# Reading an Interface: A Two-Helix Minibinder on Dihydroneopterin Aldolase

## The target and its site

The target was 7,8-dihydroneopterin aldolase from Syntrophomonadaceae, an enzyme of folate biosynthesis; the sequence used may be one domain of it. The binder was a minibinder of 80 residues. No binding result given here was measured: structures and outcomes alike were computed by a model.

Target sequence: MDSIILKGLEFMACHGVLPQEKSEPQPFIVDAHLYLDLRAAAVSDDLARGVDYSQVYQSIEAVVQGSTFNLIETLAENIARRILEEYPVEAAAITVKKPQAPMPGPFQYAGVHIFRERS

Starting design: GKLSPAEKKLADEKRKMEMDIARRVFERQLKELRAQGASEEEIQALVEVYRRAIRARPDIYSKEDQEAFAKALEKLVREN

Here is the predicted structure of the unmutated complex.
Amino acid sequence: MDSIILKGLEFMACHGVLPQEKSEPQPFIVDAHLYLDLRAAAVSDDLARGVDYSQVYQSIEAVVQGSTFNLIETLAENIARRILEEYPVEAAAITVKKPQAPMPGPFQYAGVHIFRERS
Amino acid sequence: GKLSPAEKKLADEKRKMEMDIARRVFERQLKELRAQGASEEEIQALVEVYRRAIRARPDIYSKEDQEAFAKALEKLVREN
């Protein structure tokens, strides 16, 4: 199935269980894949028949920066839900990366990947 | 414990990426505030949010990193 890809969306936001994580912004990186048939937009060359990925960016930003969650699982779930509610897509795959997750040793990032279909 | 050379290199690369994310997100938010007609006081409040975020992680960012970051933000404010 065709998809729109937003990869490497960078945000400074407050998510985590620790008190400082709720008040001090830290980096998060979001990937989103939106699954829909792209042929109507592609044939017509008409954005109105497709999904505007700059609007999707703003929708994701609003979720990431408009709330403070304990878990990045919850953040990813809310991003997927917002996308499925606001856009005529069949499914969304969301990855959230947290490079500064509290960890006992060296790492690149902790992250989650979820897939949600339109119900 | 002590980080191996490979672990130190990974930590350095990650730190640089994180500072770059913070700088790019700051620049985007600064441009948005300017477009909305924000006061210089509001812009300095944004600068302080980002400086505080970096200062909150002395385990990641040295005093040199914090100073370099502050200078980069000041330069962005002047240029935008």

The site on the target mixed several kinds of surface. Strand residues E10, F11, M12, P27 and I29 offered a largely hydrophobic patch with one acidic group, E10. Helix residues Y57 and E61 added a hydroxyl and a second acid. Around these lay loops: E24 and P25 on one side, P99, Q100, F107 and Q108 on another.

In the starting design, helix 1 of the binder supplied most of the contacts. Its L10, K14, M17 and E18 faced the target's P99, Q100 and Q108 region, I21, A22 and V25 lay on the hydrophobic strands, and R24 and R28 met the acids. Helix 2 placed V49, R52, A53 and A56 near E24 and P25, and Y50 against M12. The loop after helix 2 brought R57, I60 and Y61 to Q100. Each variant below was made from the best design so far, called the reference.

## The loop after helix 2, and the hydrophobic contacts

The first variant carried R57Q, in the binder's loop after helix 2. On this prediction, R57Q would make binding much weaker, so the starting design remained the reference. R57 had formed a hydrogen bond to the target's Q100. With Q57 the model could not place the binder on the target with confidence, so no new contacts can be read. Glutamine can also hydrogen-bond, but it is shorter and uncharged, which may be why it was a poor replacement.

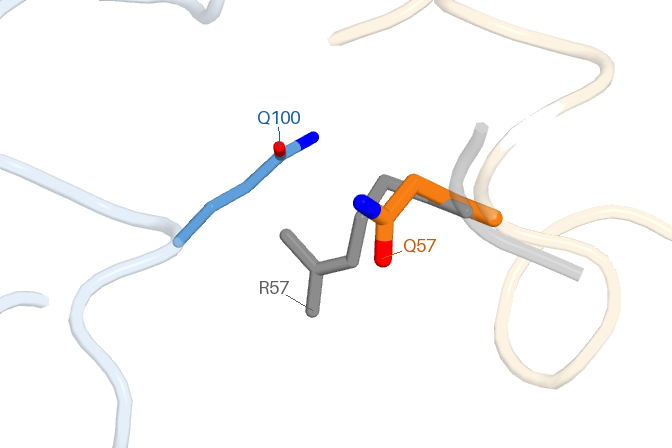
Close-up of R57Q, with the variant laid onto the earlier design's pose: the old side chain is gray, the new one orange, and the target's Q100 blue. Only one of the repeated predictions is pictured each time, with dashes for its possible hydrogen bonds; the discussion ignores those that don't recur across predictions.

The next variant combined L10N and V25E on helix 1 with Y50T on helix 2. For L10N + V25E + Y50T, the model expected binding to fall far below the reference, which was kept. L10 had lain against the target's Q108, V25 against F11 and M12, and Y50 against M12. The variant gave no reliable placement. All three mutations replaced a larger hydrophobic or aromatic group with a polar or charged one, and a loss of hydrophobic contact probably contributed, but the shares of the three cannot be separated.

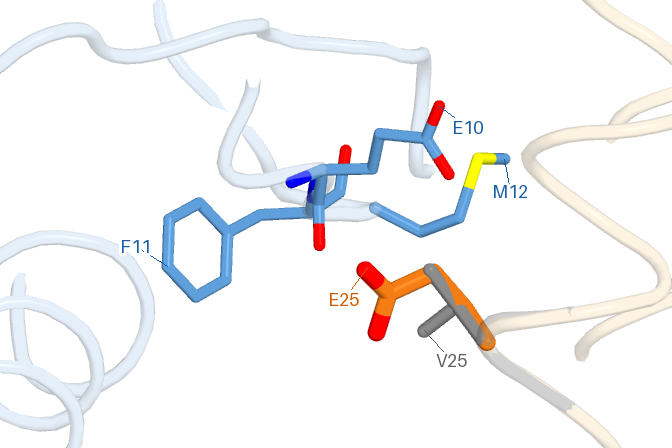
Close-up of V25E, with the variant laid onto the earlier design's pose and the target's E10, F11 and M12 drawn.

## The charged side of helix 1

Three helix 1 mutations came together next: E18I, R24M and R28G. Predicted binding of this binder to the target, given E18I + R24M + R28G, dropped a long way, and the reference was unchanged. E18 had touched the target's P27, P99 and Q100 and hydrogen-bonded to Q100. R24 had formed a salt bridge with E10. R28 had paired with E61 and hydrogen-bonded to Y57 and to the backbone of E10. The model found no dependable pose for the variant. Two positive charges were removed opposite target acids, a likely cost, though the trial could not show which mutation mattered most.

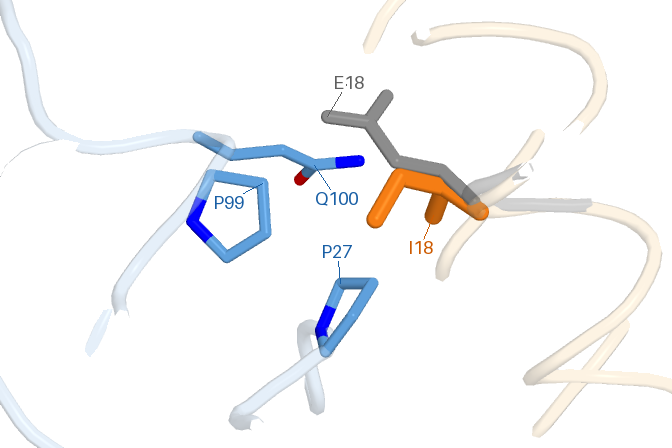
Close-up of E18I, with the variant laid onto the earlier design's pose and the target's P27, P99 and Q100 drawn.

R28V then tested one of these positions alone. With R28V, the binder was predicted to bind the target far worse than the reference, and the mutation was not carried forward. R28 had been the binder's link to E10, Y57 and E61 at once. Valine has neither charge nor hydrogen-bonding groups in its side chain, so it could replace none of those interactions, and the pose was again uncertain. The inference is that this spot, beside an acid and a tyrosine hydroxyl, calls for a polar, positive group.

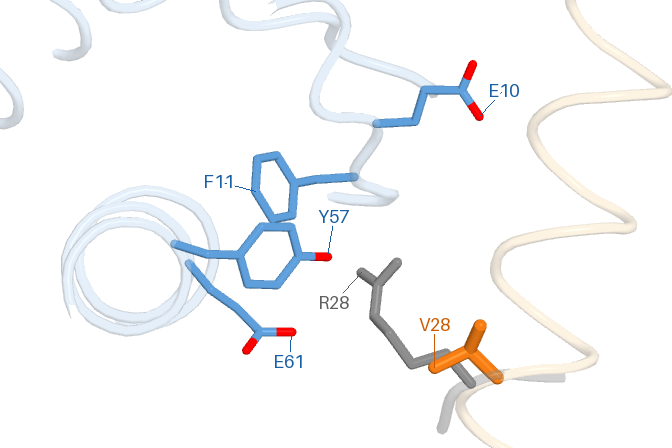
Close-up of R28V, with the target's E10, F11, Y57 and E61 drawn.

## The strands at P27 and the loop at P25

The following variant joined L3I, in the binder's first loop, to K14A and I21W on helix 1. On this prediction, L3I + K14A + I21W would make binding much weaker, and the reference stood. L3 had made only marginal contact with the target's P106. K14 had done more, hydrogen-bonding to the backbone of P99 and F107 and lying against P99 and Q108. I21 had sat on E10, P27 and I29. No trustworthy arrangement emerged for the variant. Alanine cannot make the lysine's side-chain hydrogen bonds, and tryptophan is much bulkier than isoleucine; either change could have hurt, and the trial did not distinguish them.

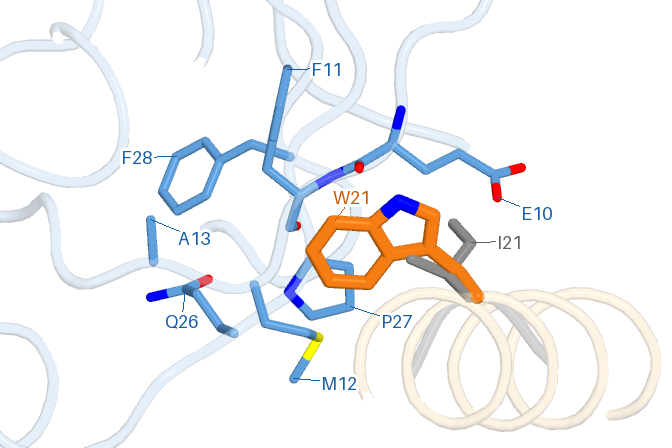
Close-up of I21W, with the variant laid onto the earlier design's pose and the target's E10, F11, M12, A13, Q26, P27 and F28 drawn.

A53L placed a larger side chain on helix 2. For A53L, the model expected binding to fall steeply against the reference, so A53 was retained. The small A53 had rested on the target's P25. Leucine is hydrophobic too, so polarity is not an obvious problem. Its extra size is the likelier one, where helix 2 already lay close to the target, but the uncertain pose left this unconfirmed.

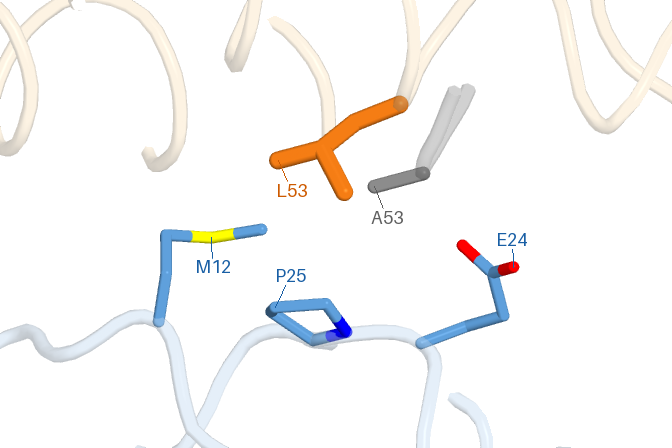
Close-up of A53L, with the target's M12, E24 and P25 drawn.

I21N returned to the middle of helix 1, this time as a single mutation. Predicted binding of the binder to the target, given I21N, dropped sharply, and the reference kept its isoleucine. I21 had covered E10, P27 and I29 on the target. The model gave no confident placement for N21. Asparagine is polar and would be expected to suit P27 and I29 less well than a hydrophobic side chain.

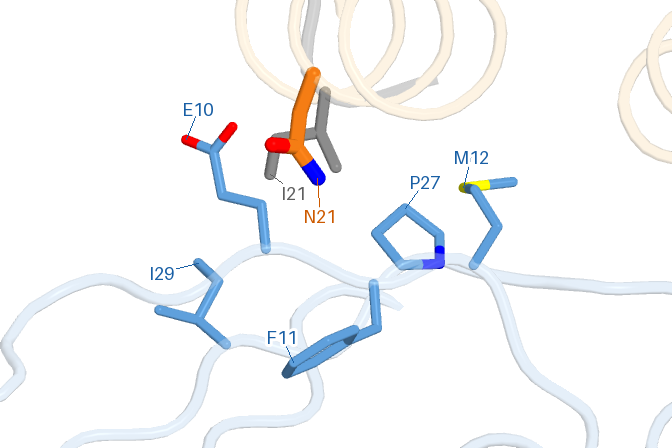
Close-up of I21N, with the variant laid onto the earlier design's pose and the target's E10, F11, M12, P27 and I29 drawn.

## The loop at Q100 and the patch at M12

I60A trimmed a side chain in the loop after helix 2. With I60A, the binder was predicted to bind the target far better than the starting design, and this variant became the new reference. I60 had lain against the target's Q100, whereas A60 made no lasting contact with the target. The improvement therefore did not come from a new contact at this position. One possible reading is that a bulky hydrophobic group gained little beside polar Q100, but the contacts do not explain so large a gain.

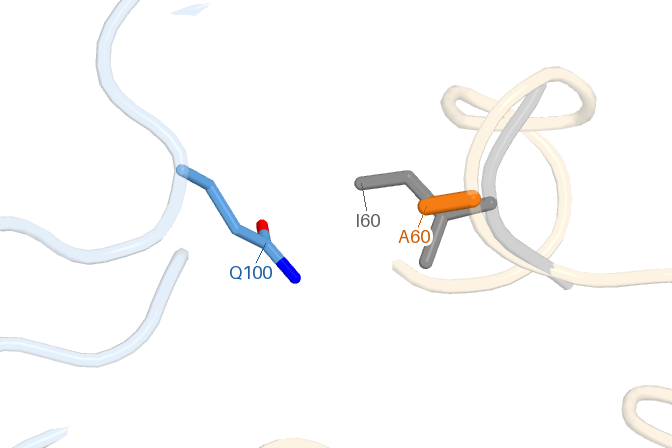
Close-up of I60A, with the target's Q100 drawn.

V25D was then made on the I60A reference. On this prediction, V25D would make binding much weaker, so V25 stayed. In the reference, V25 touched the target's E10, F11 and M12. With D25 the pose became unreliable. Aspartate puts a negative charge where the neighbours are two hydrophobic residues and an acid, so both lost hydrophobic contact and repulsion from E10 are plausible reasons. The earlier combination containing V25E is consistent with this, though it did not isolate the position.

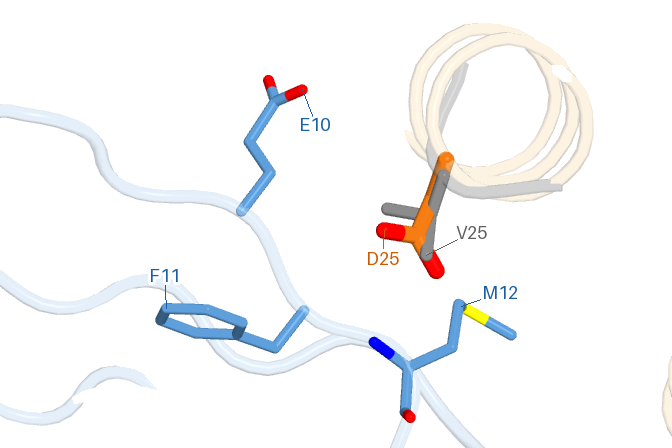
Close-up of V25D, with the variant laid onto the earlier design's pose and the target's E10, F11 and M12 drawn.

## Along helix 1, from P99 to E61

The next variant carried three helix 1 mutations, K16E, M17W and E32R. For K16E + M17W + E32R, the model expected binding to rise plainly above the reference, and all three were carried forward. M17 had made only slight contact with the target's P99; W17 covered both P99 and I29. E32 had no steady partner, while R32 formed a salt bridge with E61. Position 16 had no lasting target contact before or after, and E18 lost its contact with P27. The broad aromatic surface of W17 and the new charge pair both suit their neighbours, but the gain belongs to the set, not to any one member.

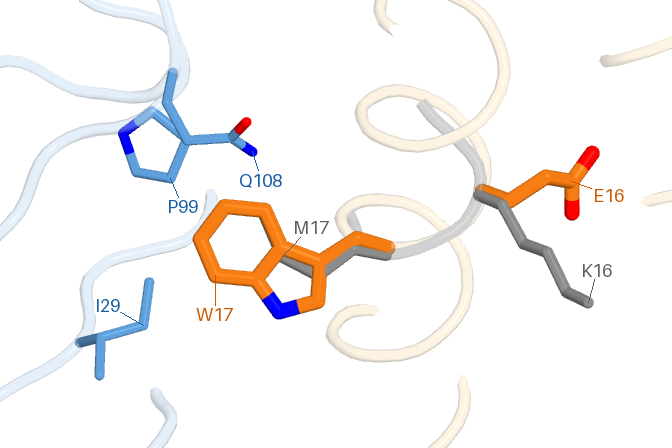
Close-up of M17W and K16E, with the target's I29, P99 and Q108 drawn.

R28K exchanged one positive side chain for another. Predicted binding of the binder to the target, given R28K, stayed about level, and the reference kept R28. K28 preserved the hydrogen bond to Y57 and the salt bridge with E61, but not the hydrogen bond to the backbone of E10. Set beside R28V, this suggests that the positive charge matters more here than the exact side chain.

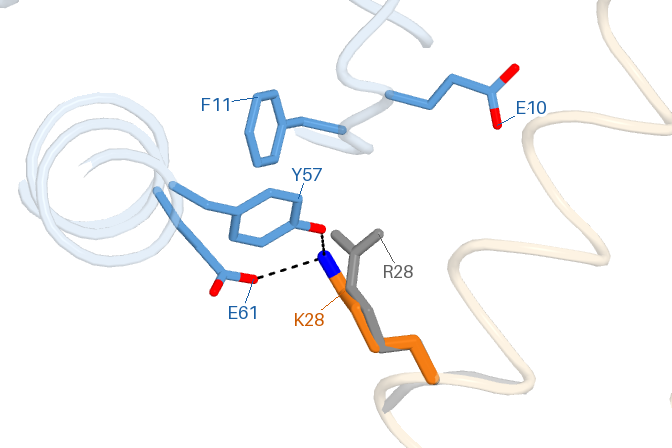
Close-up of R28K, with the target's E10, F11, Y57 and E61 drawn.

R24Y changed the neighbouring charged position. With R24Y, the binder was predicted to bind the target far worse than the reference, and R24 was kept. R24 had formed a salt bridge with the target's E10. Tyrosine carries no positive charge to replace it, a probable reason for the loss, although the pose was too uncertain to show what Y24 did instead.

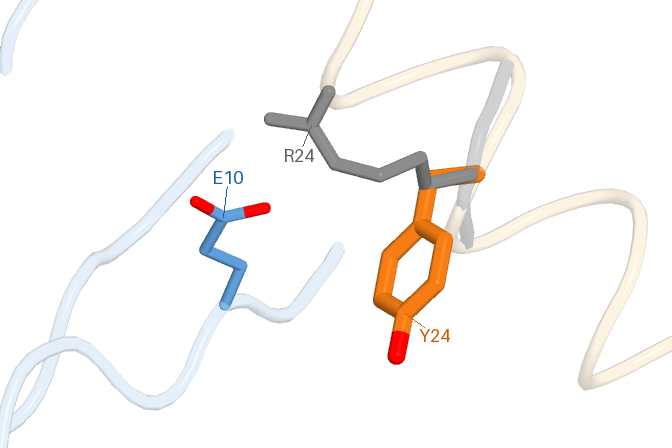
Close-up of R24Y, with the target's E10 drawn.

## The strand patch and the E24 edge

I21L was a much gentler substitution than the earlier ones at this position. On this prediction, I21L would nonetheless make binding much weaker, and I21 stayed in the reference. L21 kept contact with the target's E10, P27 and I29 and added M12, while E18 lost its contact with P99. The contacts at position 21 do not explain the size of the drop. Leucine and isoleucine are equally greasy but differ in shape, so a sensitivity to shape is possible, not shown.

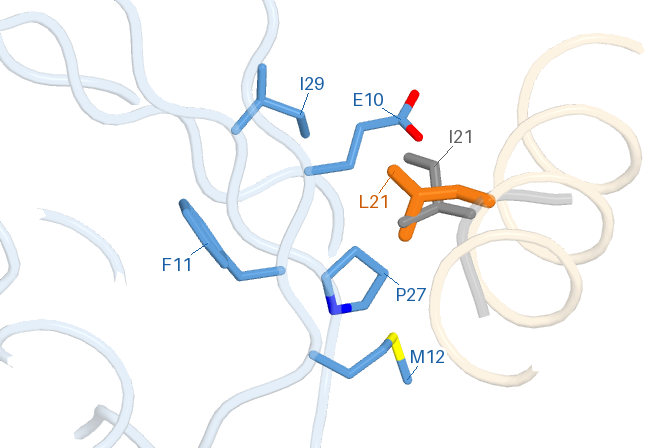
Close-up of I21L, with the target's E10, F11, M12, P27 and I29 drawn.

R52V moved to helix 2. For R52V, the model expected binding to fall, a plain loss but not among the largest, and the mutation was dropped. R52 had lain along the target's E24 and formed a salt bridge with it. V52 made only fleeting contact. Valine cannot pair with an acid, so the lost charge interaction is the simplest explanation.

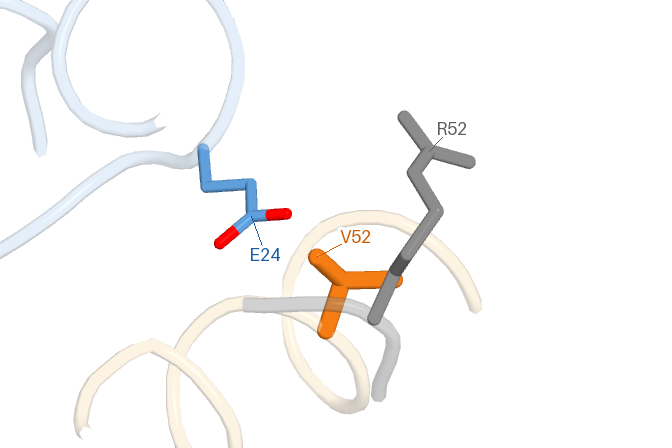
Close-up of R52V, with the target's E24 drawn.

## The loop at P99, Q100 and Q108

E18L replaced an acidic side chain with a hydrophobic one on helix 1. Predicted binding of the binder to the target, given E18L, rose plainly, and the variant became the new reference. E18 had touched P99 and Q100 and hydrogen-bonded to Q100. L18 gave up that hydrogen bond but covered P27, P99 and Q100. R57 also lost its contacts with Q100. Leucine's hydrophobic surface probably suits the two prolines better than a charged group did, enough to outweigh the lost polar contacts.

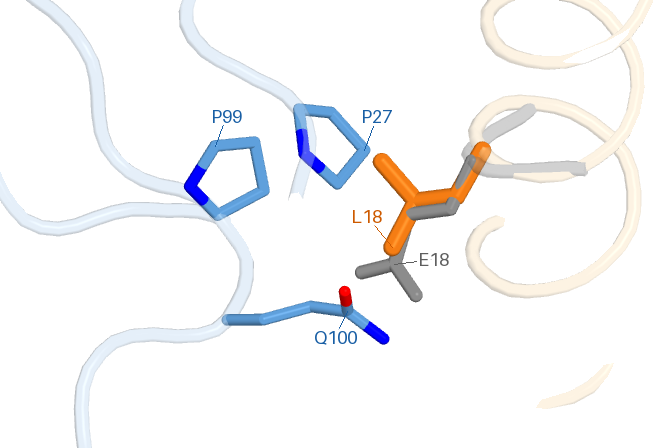
Close-up of E18L, with the target's P27, P99 and Q100 drawn.

Another helix 1 combination followed: L10V, K14R and A22N. With L10V + K14R + A22N, the binder was predicted to bind the target far worse, and none of the three was carried forward. L10 had made slight contact with Q108, and V10 made none that lasted. R14 kept the hydrogen bonds to the backbone of P99, F107 and Q108, but lay against F107 instead of P99 and Q108. N22 still touched M12, as A22 had. Asparagine's polar group may sit poorly beside M12, but the surviving contacts do not account for the scale of the loss, and the mutations were not tested apart.

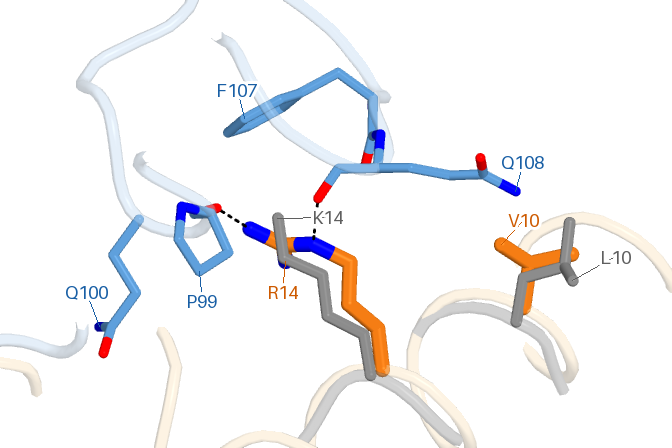
Close-up of K14R and L10V, with the target's P99, Q100, F107 and Q108 drawn.

## The final design

The best design was therefore the E18L variant, which also carried I60A, K16E, M17W and E32R. It was predicted to bind far better than the starting design, with a confidently modelled interface. In it, R57 hydrogen-bonded to the backbone of the target's E24 and P25.

Final design: GKLSPAEKKLADEKREWLMDIARRVFERQLKRLRAQGASEEEIQALVEVYRRAIRARPDAYSKEDQEAFAKALEKLVREN

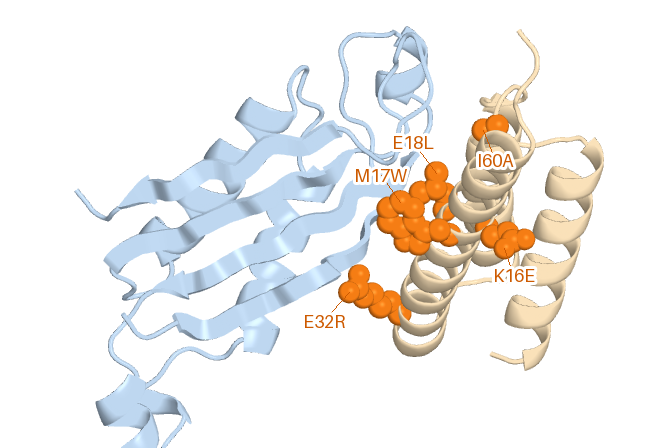
The whole final complex, with the target pale blue, the binder pale orange, and the side chains that differ from the start shown as orange spheres.

## What this target wants from a binder

The predictions favor a helix 1 that is hydrophobic in the middle and positive where it meets acids. Position 21 needs isoleucine: asparagine and even leucine were predicted to cost a great deal. Position 25 favors valine over aspartate, beside E10, F11 and M12. Position 18 favors leucine, which covers P27, P99 and Q100. Tryptophan at 17 is promising against P99 and I29, but its gain came with K16E and E32R.

The target's acids call for positive partners. R24 faces E10, and tyrosine did not replace it. Position 28 faces E61 and Y57, where arginine and lysine were predicted to do equally well and valine failed. R52 suits E24. R32 adds a pairing with E61, though its own share of the gain is unknown. K14, which reaches the backbone of the P99 and Q108 loops, is worth keeping, but it was changed only in company.

On the helix 2 side, the predictions favor small alanine at 53 beside P25, arginine at 57, and alanine instead of isoleucine at 60. What to avoid is a negative charge near E10, polar groups on the strand patch, the loss of positive charge opposite the acids, and added bulk where helix 2 meets P25.